R-spondin-2 is a secreted protein that amplifies Wnt signalling. The site in question is a surface of strands and loops where several arginines sit among hydrophobic side chains, and the binder is a nanobody.

The target sequence is: ETGICKGCLSCSKDNGCSRCQQKLFFFLRREGMRQYGECLHSCPSGYYGHRAPDMNRCARCRIENCDSCFSKDFCTKCKVGFYLHRGRCFDECPDGFAPLDETMECVEGTHHHHHHHHHH

The starting nanobody is: DVQLVESGGGLVQPGGSLRLSCAYSGSTYGILAMDWYRQAPGKERELVAGINFDDDPYADSTNYADSVKGRFTISRDSAKNTVYLQMNSLKPEDTAVYYCNAWQLRGGRLHTYWGQGTQVTVSS

All structures and changes in binding here are computed predictions, not measurements. Residues are numbered sequentially along each chain, not by an antibody scheme.

At the start, the nanobody's CDR2 lies against target Arg60 and Arg62, while CDR1, CDR2 and the framework converge on target Arg30. CDR3 covers target Asn15, Ser18, Arg19, Phe26, Leu28 and Met55. Each variant is made from the current lead, initially this design, and compared with it.

The first variant combines D54L and T112M. Binder Asp54, in CDR2, forms a salt bridge with target Arg62, and Thr112, in CDR3, grazes target Asn15. The pair is expected to hurt binding badly. No reliable pose emerges, so the cause is a guess, but leucine cannot replace a carboxylate's attraction to arginine.

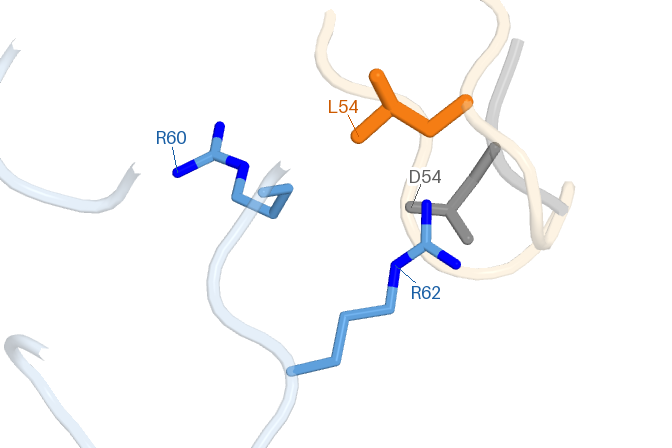
D54L is shown beside target Arg60 and Arg62, with the old side chain gray, the new one orange and the target's residues blue. Dashes in these pictures mark polar contacts in a single prediction; some don't hold up in repeat predictions, and the text doesn't count them.

Next come Y58R in CDR2 and R109A in CDR3. Binder Tyr58 has no consistent partner, whereas Arg109 hydrogen-bonds to target Ser10 and lies against the like-charged target Arg19. These edits are expected to help, and both are kept. Arg58 stays uninvolved, Ala109 still meets target Arg19, and binder Leu32 gains target Leu28, although binder Asp54 sits less snugly on target Arg62. Relief of charge repulsion may contribute, but neither edit is tested alone.

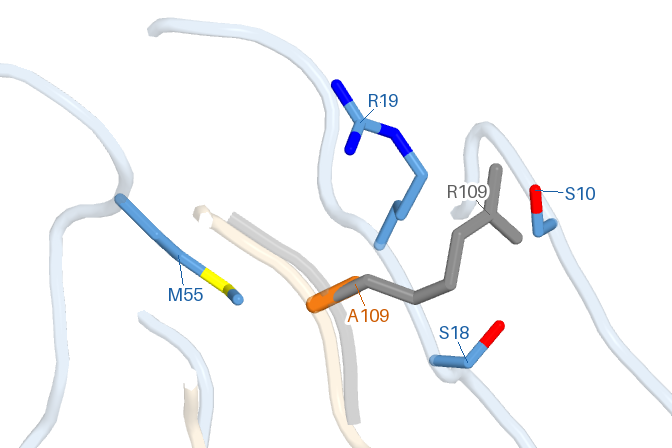
R109A is shown with target Ser10, Ser18, Arg19 and Met55.

G30L and W103F alter a CDR1 glycine with no regular contact and a CDR3 tryptophan resting on target Asn15, Leu28 and Gln35. The prediction is that they help, making this the current lead. Leu30 just reaches target Arg57, Phe103 retains only target Gln35, and binder Asn52 gains a hydrogen bond to that glutamine. These modest shifts do not clearly explain the gain.

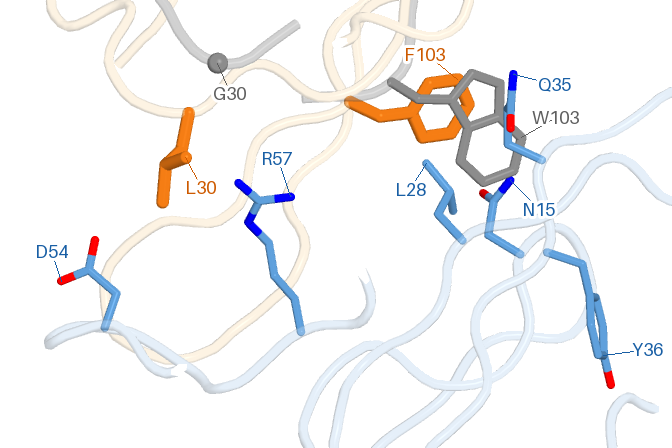
W103F and G30L are shown with target Asn15, Leu28, Gln35 and Arg57.

In CDR3, A109R restores the arginine where alanine touches target Arg19, and T112I replaces the threonine skimming target Asn15. Binding is expected to stay about level, and neither edit is adopted. Arg109 lies along target Arg19, Ile112 settles against target Asn15, and binder Leu30 and Phe103 gain packing with target Arg57 and Leu28, respectively. Either the arginine costs little here or the added packing offsets it.

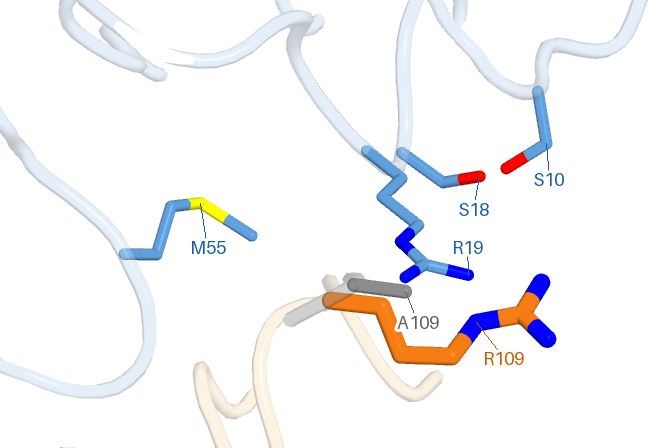
A109R is shown among target Ser10, Ser18, Arg19 and Met55.

Y29S removes a CDR1 tyrosine with no stable partner, while F103W returns tryptophan to the position over target Gln35. This is expected neither to help nor to hurt, so the lead stands. Ser29 remains free, and Trp103 recovers target Asn15 and Leu28. Either ring seems acceptable, which hints that Leu30 mattered in the earlier gain.

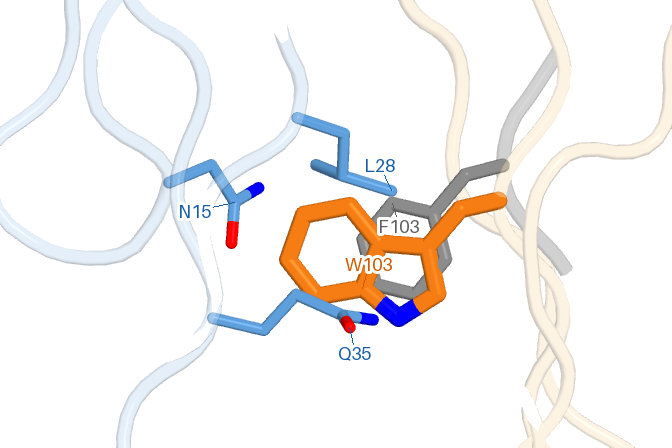
F103W is shown against target Asn15, Leu28 and Gln35.

D35E and D54E each lengthen a binder acid by one carbon. Asp35, in CDR1, pairs with target Arg30 and hydrogen-bonds to target Gln35, while binder Asp54 pairs with target Arg62. Together the edits are expected to hurt, and they are dropped. Glu54 engages both target Arg60 and Arg62, but Glu35 keeps only the hydrogen bond. Since charge is conserved, the trouble probably lies in fitting a longer side chain, perhaps at position 35.

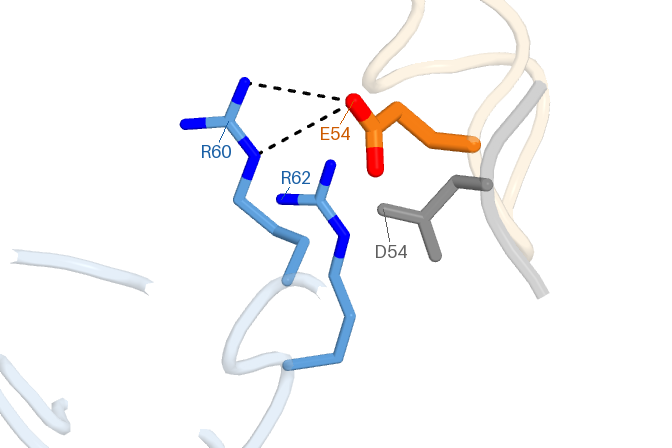
D54E is shown with target Arg60 and Arg62.

The next variant carries N52V and D55L in CDR2 with R106G and L110T in CDR3. Binder Asn52 hydrogen-bonds to target Gln35, Asp55 pairs with target Arg57, and Arg106 has no settled contact. Binder Leu110 rests on target Ser18 and Phe26 and makes a backbone-to-backbone hydrogen bond with that serine. The set is expected to hurt severely and is discarded. Val52 now meets target Arg30, Leu55 meets target His50 and Ala59, and Thr110 trades the leucine's contacts for a hydrogen bond to target Asn15. New contacts appear elsewhere, but binder Asp35 loses target Gln35, binder Asp54 its salt bridge, and binder Leu105 target Arg57. The whole interface seems to shift, and no single edit can be blamed.

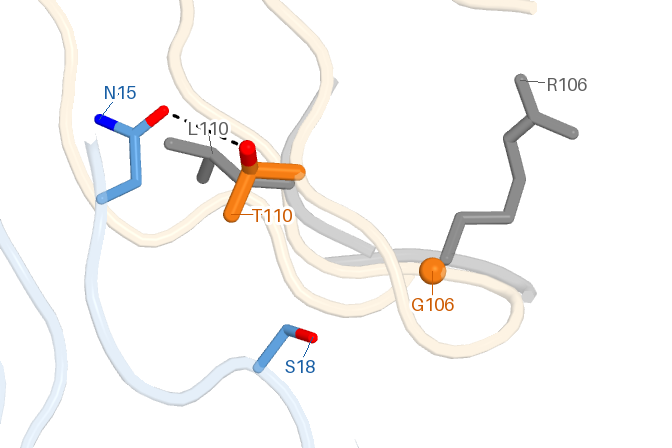
L110T and R106G are shown with target Asn15 and Ser18, the old binder superimposed on the variant's pose.

G108R and L110Q both fall in CDR3, where the Gly108 backbone hydrogen-bonds to target Arg19 and Leu110 covers target Ser18 and Phe26. They are expected to hurt greatly, leaving the lead in place. The variant cannot be positioned with confidence. Plausibly, glutamine is too polar for the phenylalanine surface, and a new positive charge is unwelcome beside target Arg19.

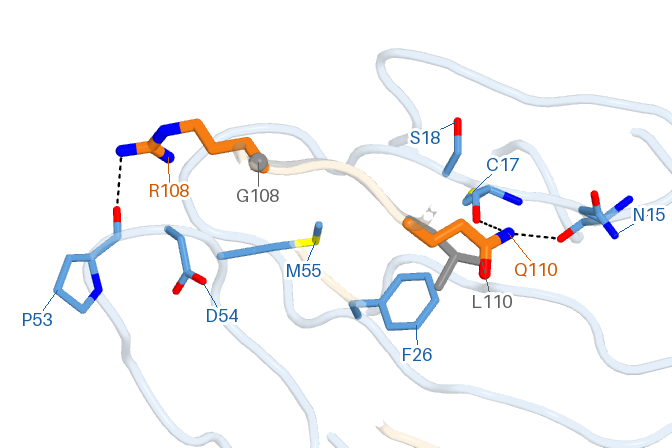
L110Q and G108R are shown with target Ser18, Phe26, Asp54 and Met55.

Back in CDR2, D55E extends the acid paired with target Arg57, and R58D reverses the charge of an unengaged residue. Little change in binding is expected, and neither is retained. Glu55 gives up the salt bridge and only brushes target Arg62, while Asp58 finds no partner. That bridge therefore looks dispensable.

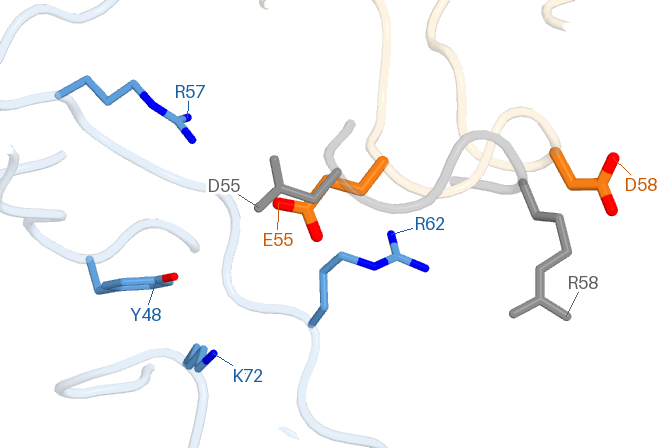
D55E and R58D are shown with target Tyr48, Arg57, Arg62 and Lys72.

G50Y and A59E in CDR2 arrive with G107E and G108R in CDR3. Binder Gly50 and Ala59 lightly touch target Arg30 and Arg62, respectively, and both CDR3 glycines make backbone hydrogen bonds to target Arg19. The combination is expected to hurt and is set aside. Tyr50 lies against target Arg30 and Met33, the glutamates make only glancing contacts, and Arg108 pairs its backbone with target Asp54. The bonds to target Arg19 disappear, as does binder Asn52's bond to target Gln35, and those losses may outweigh the additions.

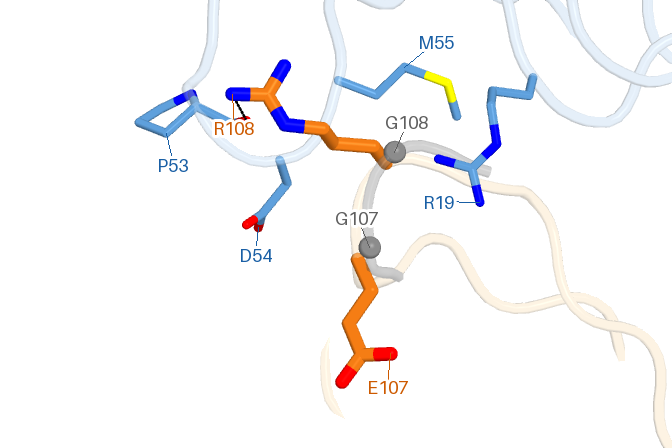
G108R and G107E are shown with target Arg19, Pro53, Asp54 and Met55.

D54Y and L110Q change the binder's partner for target Arg62 and its leucine over target Ser18 and Phe26. This variant is expected to hurt a great deal and goes no further. There is no trustworthy pose to inspect, but it alters two positions already implicated in large predicted losses, probably sacrificing both charge pairing and hydrophobic contact.

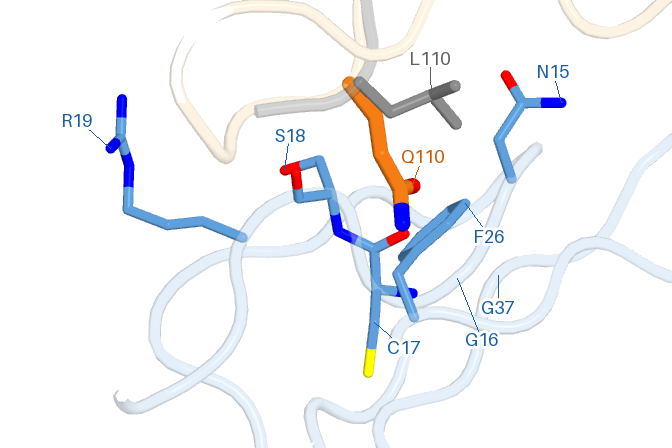
L110Q is shown near target Asn15, Ser18, Arg19 and Phe26, the variant superimposed on the earlier design's pose.

Within CDR1, Y29R replaces the unpartnered tyrosine, and L32I reshapes a leucine lying on target Phe26 and Leu28. The expected effect is neutral, so the lead is unchanged. Arg29 skims target Asp54, and Ile32 holds only target Leu28. Both positions appear to have some latitude.

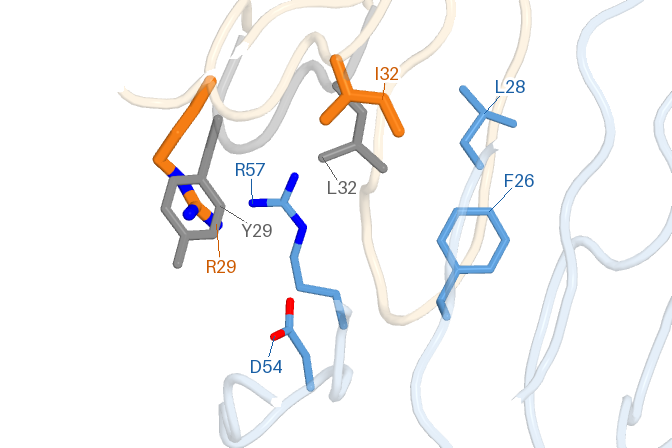
L32I and Y29R are shown with target Phe26, Leu28, Asp54 and Arg57.

F103Y adds a hydroxyl to the ring on target Gln35, and L105P replaces a CDR3 leucine spanning target Phe26, Met55 and Arg57. The edits are expected to hurt substantially and are rejected. Tyr103 still meets target Gln35, but Pro105 reaches only target Met55, and new contacts from binder Leu30 and Gly108 do not compensate. Proline offers less hydrophobic reach and may distort the loop, though a poorly accommodated hydroxyl could also contribute.

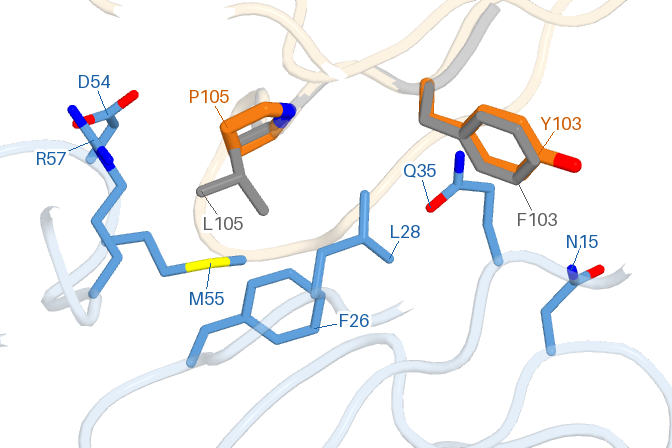
L105P and F103Y are shown with target Phe26, Leu28, Gln35, Met55 and Arg57.

D35I replaces the binder acid that engages target Arg30 and Gln35, while A59W enlarges an alanine at the edge of target Arg62. Predicted binding is much the same, and the lead stays. Ile35 rests against target Gln35 without the polar bonds, and binder Asn52 also loses its bond there. Meanwhile Trp59 lies on target Arg62 and makes a backbone hydrogen bond to target Arg60, and packing grows at target Met33 and Leu28. Gains may balance losses, but the Asp35 salt bridge is evidently not essential in this setting.

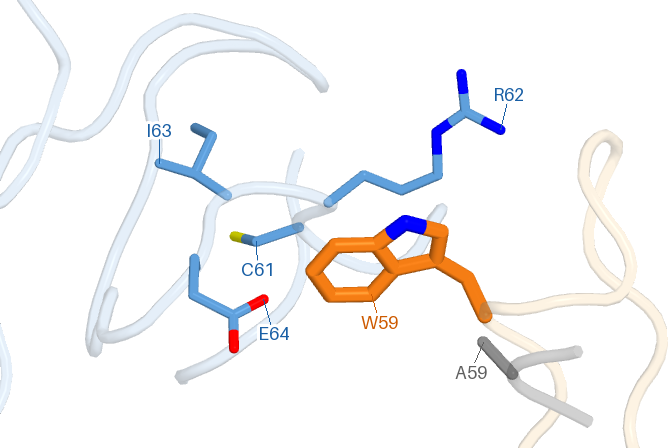
A59W is shown beside target Cys61, Arg62, Ile63 and Glu64.

Another variant joins D55E and D56W in CDR2 to G108D and T112I in CDR3. In the current lead, Asp55 pairs with target Arg57, Asp56 has no persistent contact, the Gly108 backbone bonds to target Arg19, and Thr112 grazes target Asn15. This set is expected to help, and all four edits are carried forward. Trp56 settles against target Gly46, Tyr47, Arg60 and Asp67, with a backbone hydrogen bond to the tyrosine. Asp108 forms a salt bridge with target Arg19, Ile112 and Leu30 sit against target Asn15 and Arg57, and Glu55 makes only faint contacts. D55E and T112I each appeared in neutral variants, so the broad indole surface and the new charge pair are the likelier contributors, though neither is isolated.

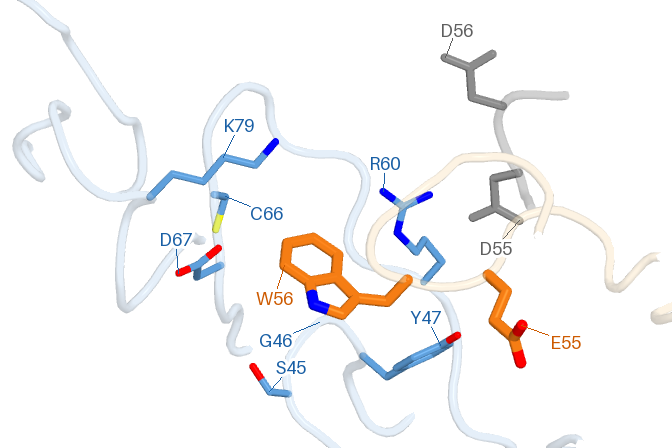
D56W and D55E are shown with target Gly46, Tyr47, Arg60 and Asp67, the old binder superimposed on the variant's pose.

L30I changes the CDR1 leucine on target Arg57, and G107Y changes a CDR3 glycine that brushes target Asp54 and Met55. The expectation is that they hurt, so neither is kept. Ile30 preserves its contact, while Tyr107 scarcely reaches target Asp54. The contacts explain little, although the loop may need glycine's flexibility.

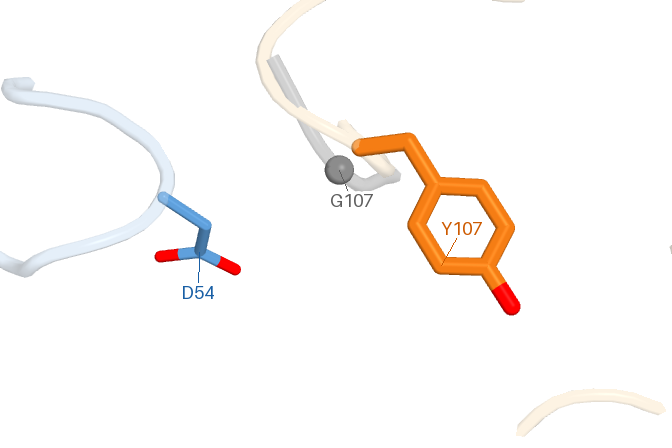
G107Y is shown next to target Asp54.

D54Y and F103Y put tyrosines in place of binder Asp54, now salt-bridged to target Arg60 and Arg62, and Phe103, which covers target Leu28 and Gln35. They are expected to hurt heavily, and the lead holds. No dependable pose results. Removing the acid from those arginines is a likely cause, but F103Y also featured in an earlier large loss.

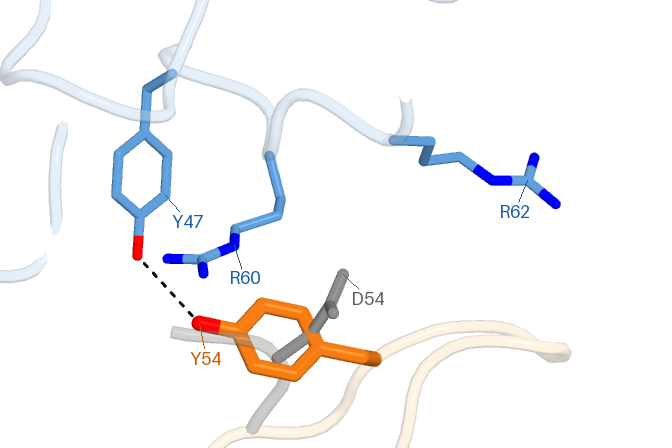
D54Y is shown with target Tyr47, Arg60 and Arg62.

The best design overall thus carries G30L, D55E, D56W, Y58R, W103F, G108D, R109A and T112I. It is predicted to bind far better than the starting nanobody, with moderate confidence in the modelled interface.

Its sequence is: DVQLVESGGGLVQPGGSLRLSCAYSGSTYLILAMDWYRQAPGKERELVAGINFDEWPRADSTNYADSVKGRFTISRDSAKNTVYLQMNSLKPEDTAVYYCNAFQLRGDALHIYWGQGTQVTVSS

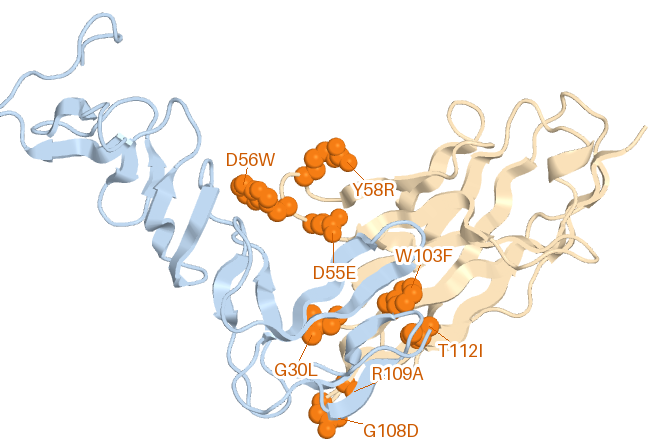
The final complex is shown with the target pale blue, the binder pale orange and the side chains that differ from the start as orange spheres.

The predictions favor a binder that meets this target's arginines with acids and covers the neighbouring surfaces with hydrophobic side chains. On the charged side, that means binder Asp54 against target Arg60 and Arg62, and probably Asp108 against target Arg19, with alanine sufficient at 109. Binder Asp35 and Asn52 suit target Arg30 and Gln35, although isoleucine at 35 is tolerated alongside Trp59. For packing, the predictions favor binder Leu105 and Leu110 around target Phe26, phenylalanine or tryptophan at 103 over target Leu28 and Gln35, and Trp56 by target Tyr47, with possible support from binder Leu30 and Ile112. Binder positions 29 and 58 look permissive.

The warnings all come from combined edits. With that caveat, the predictions argue against uncharged replacements at binder position 54, polar residues at 110, proline at 105, tyrosine at 103, arginine at 108 and larger residues in place of Gly107.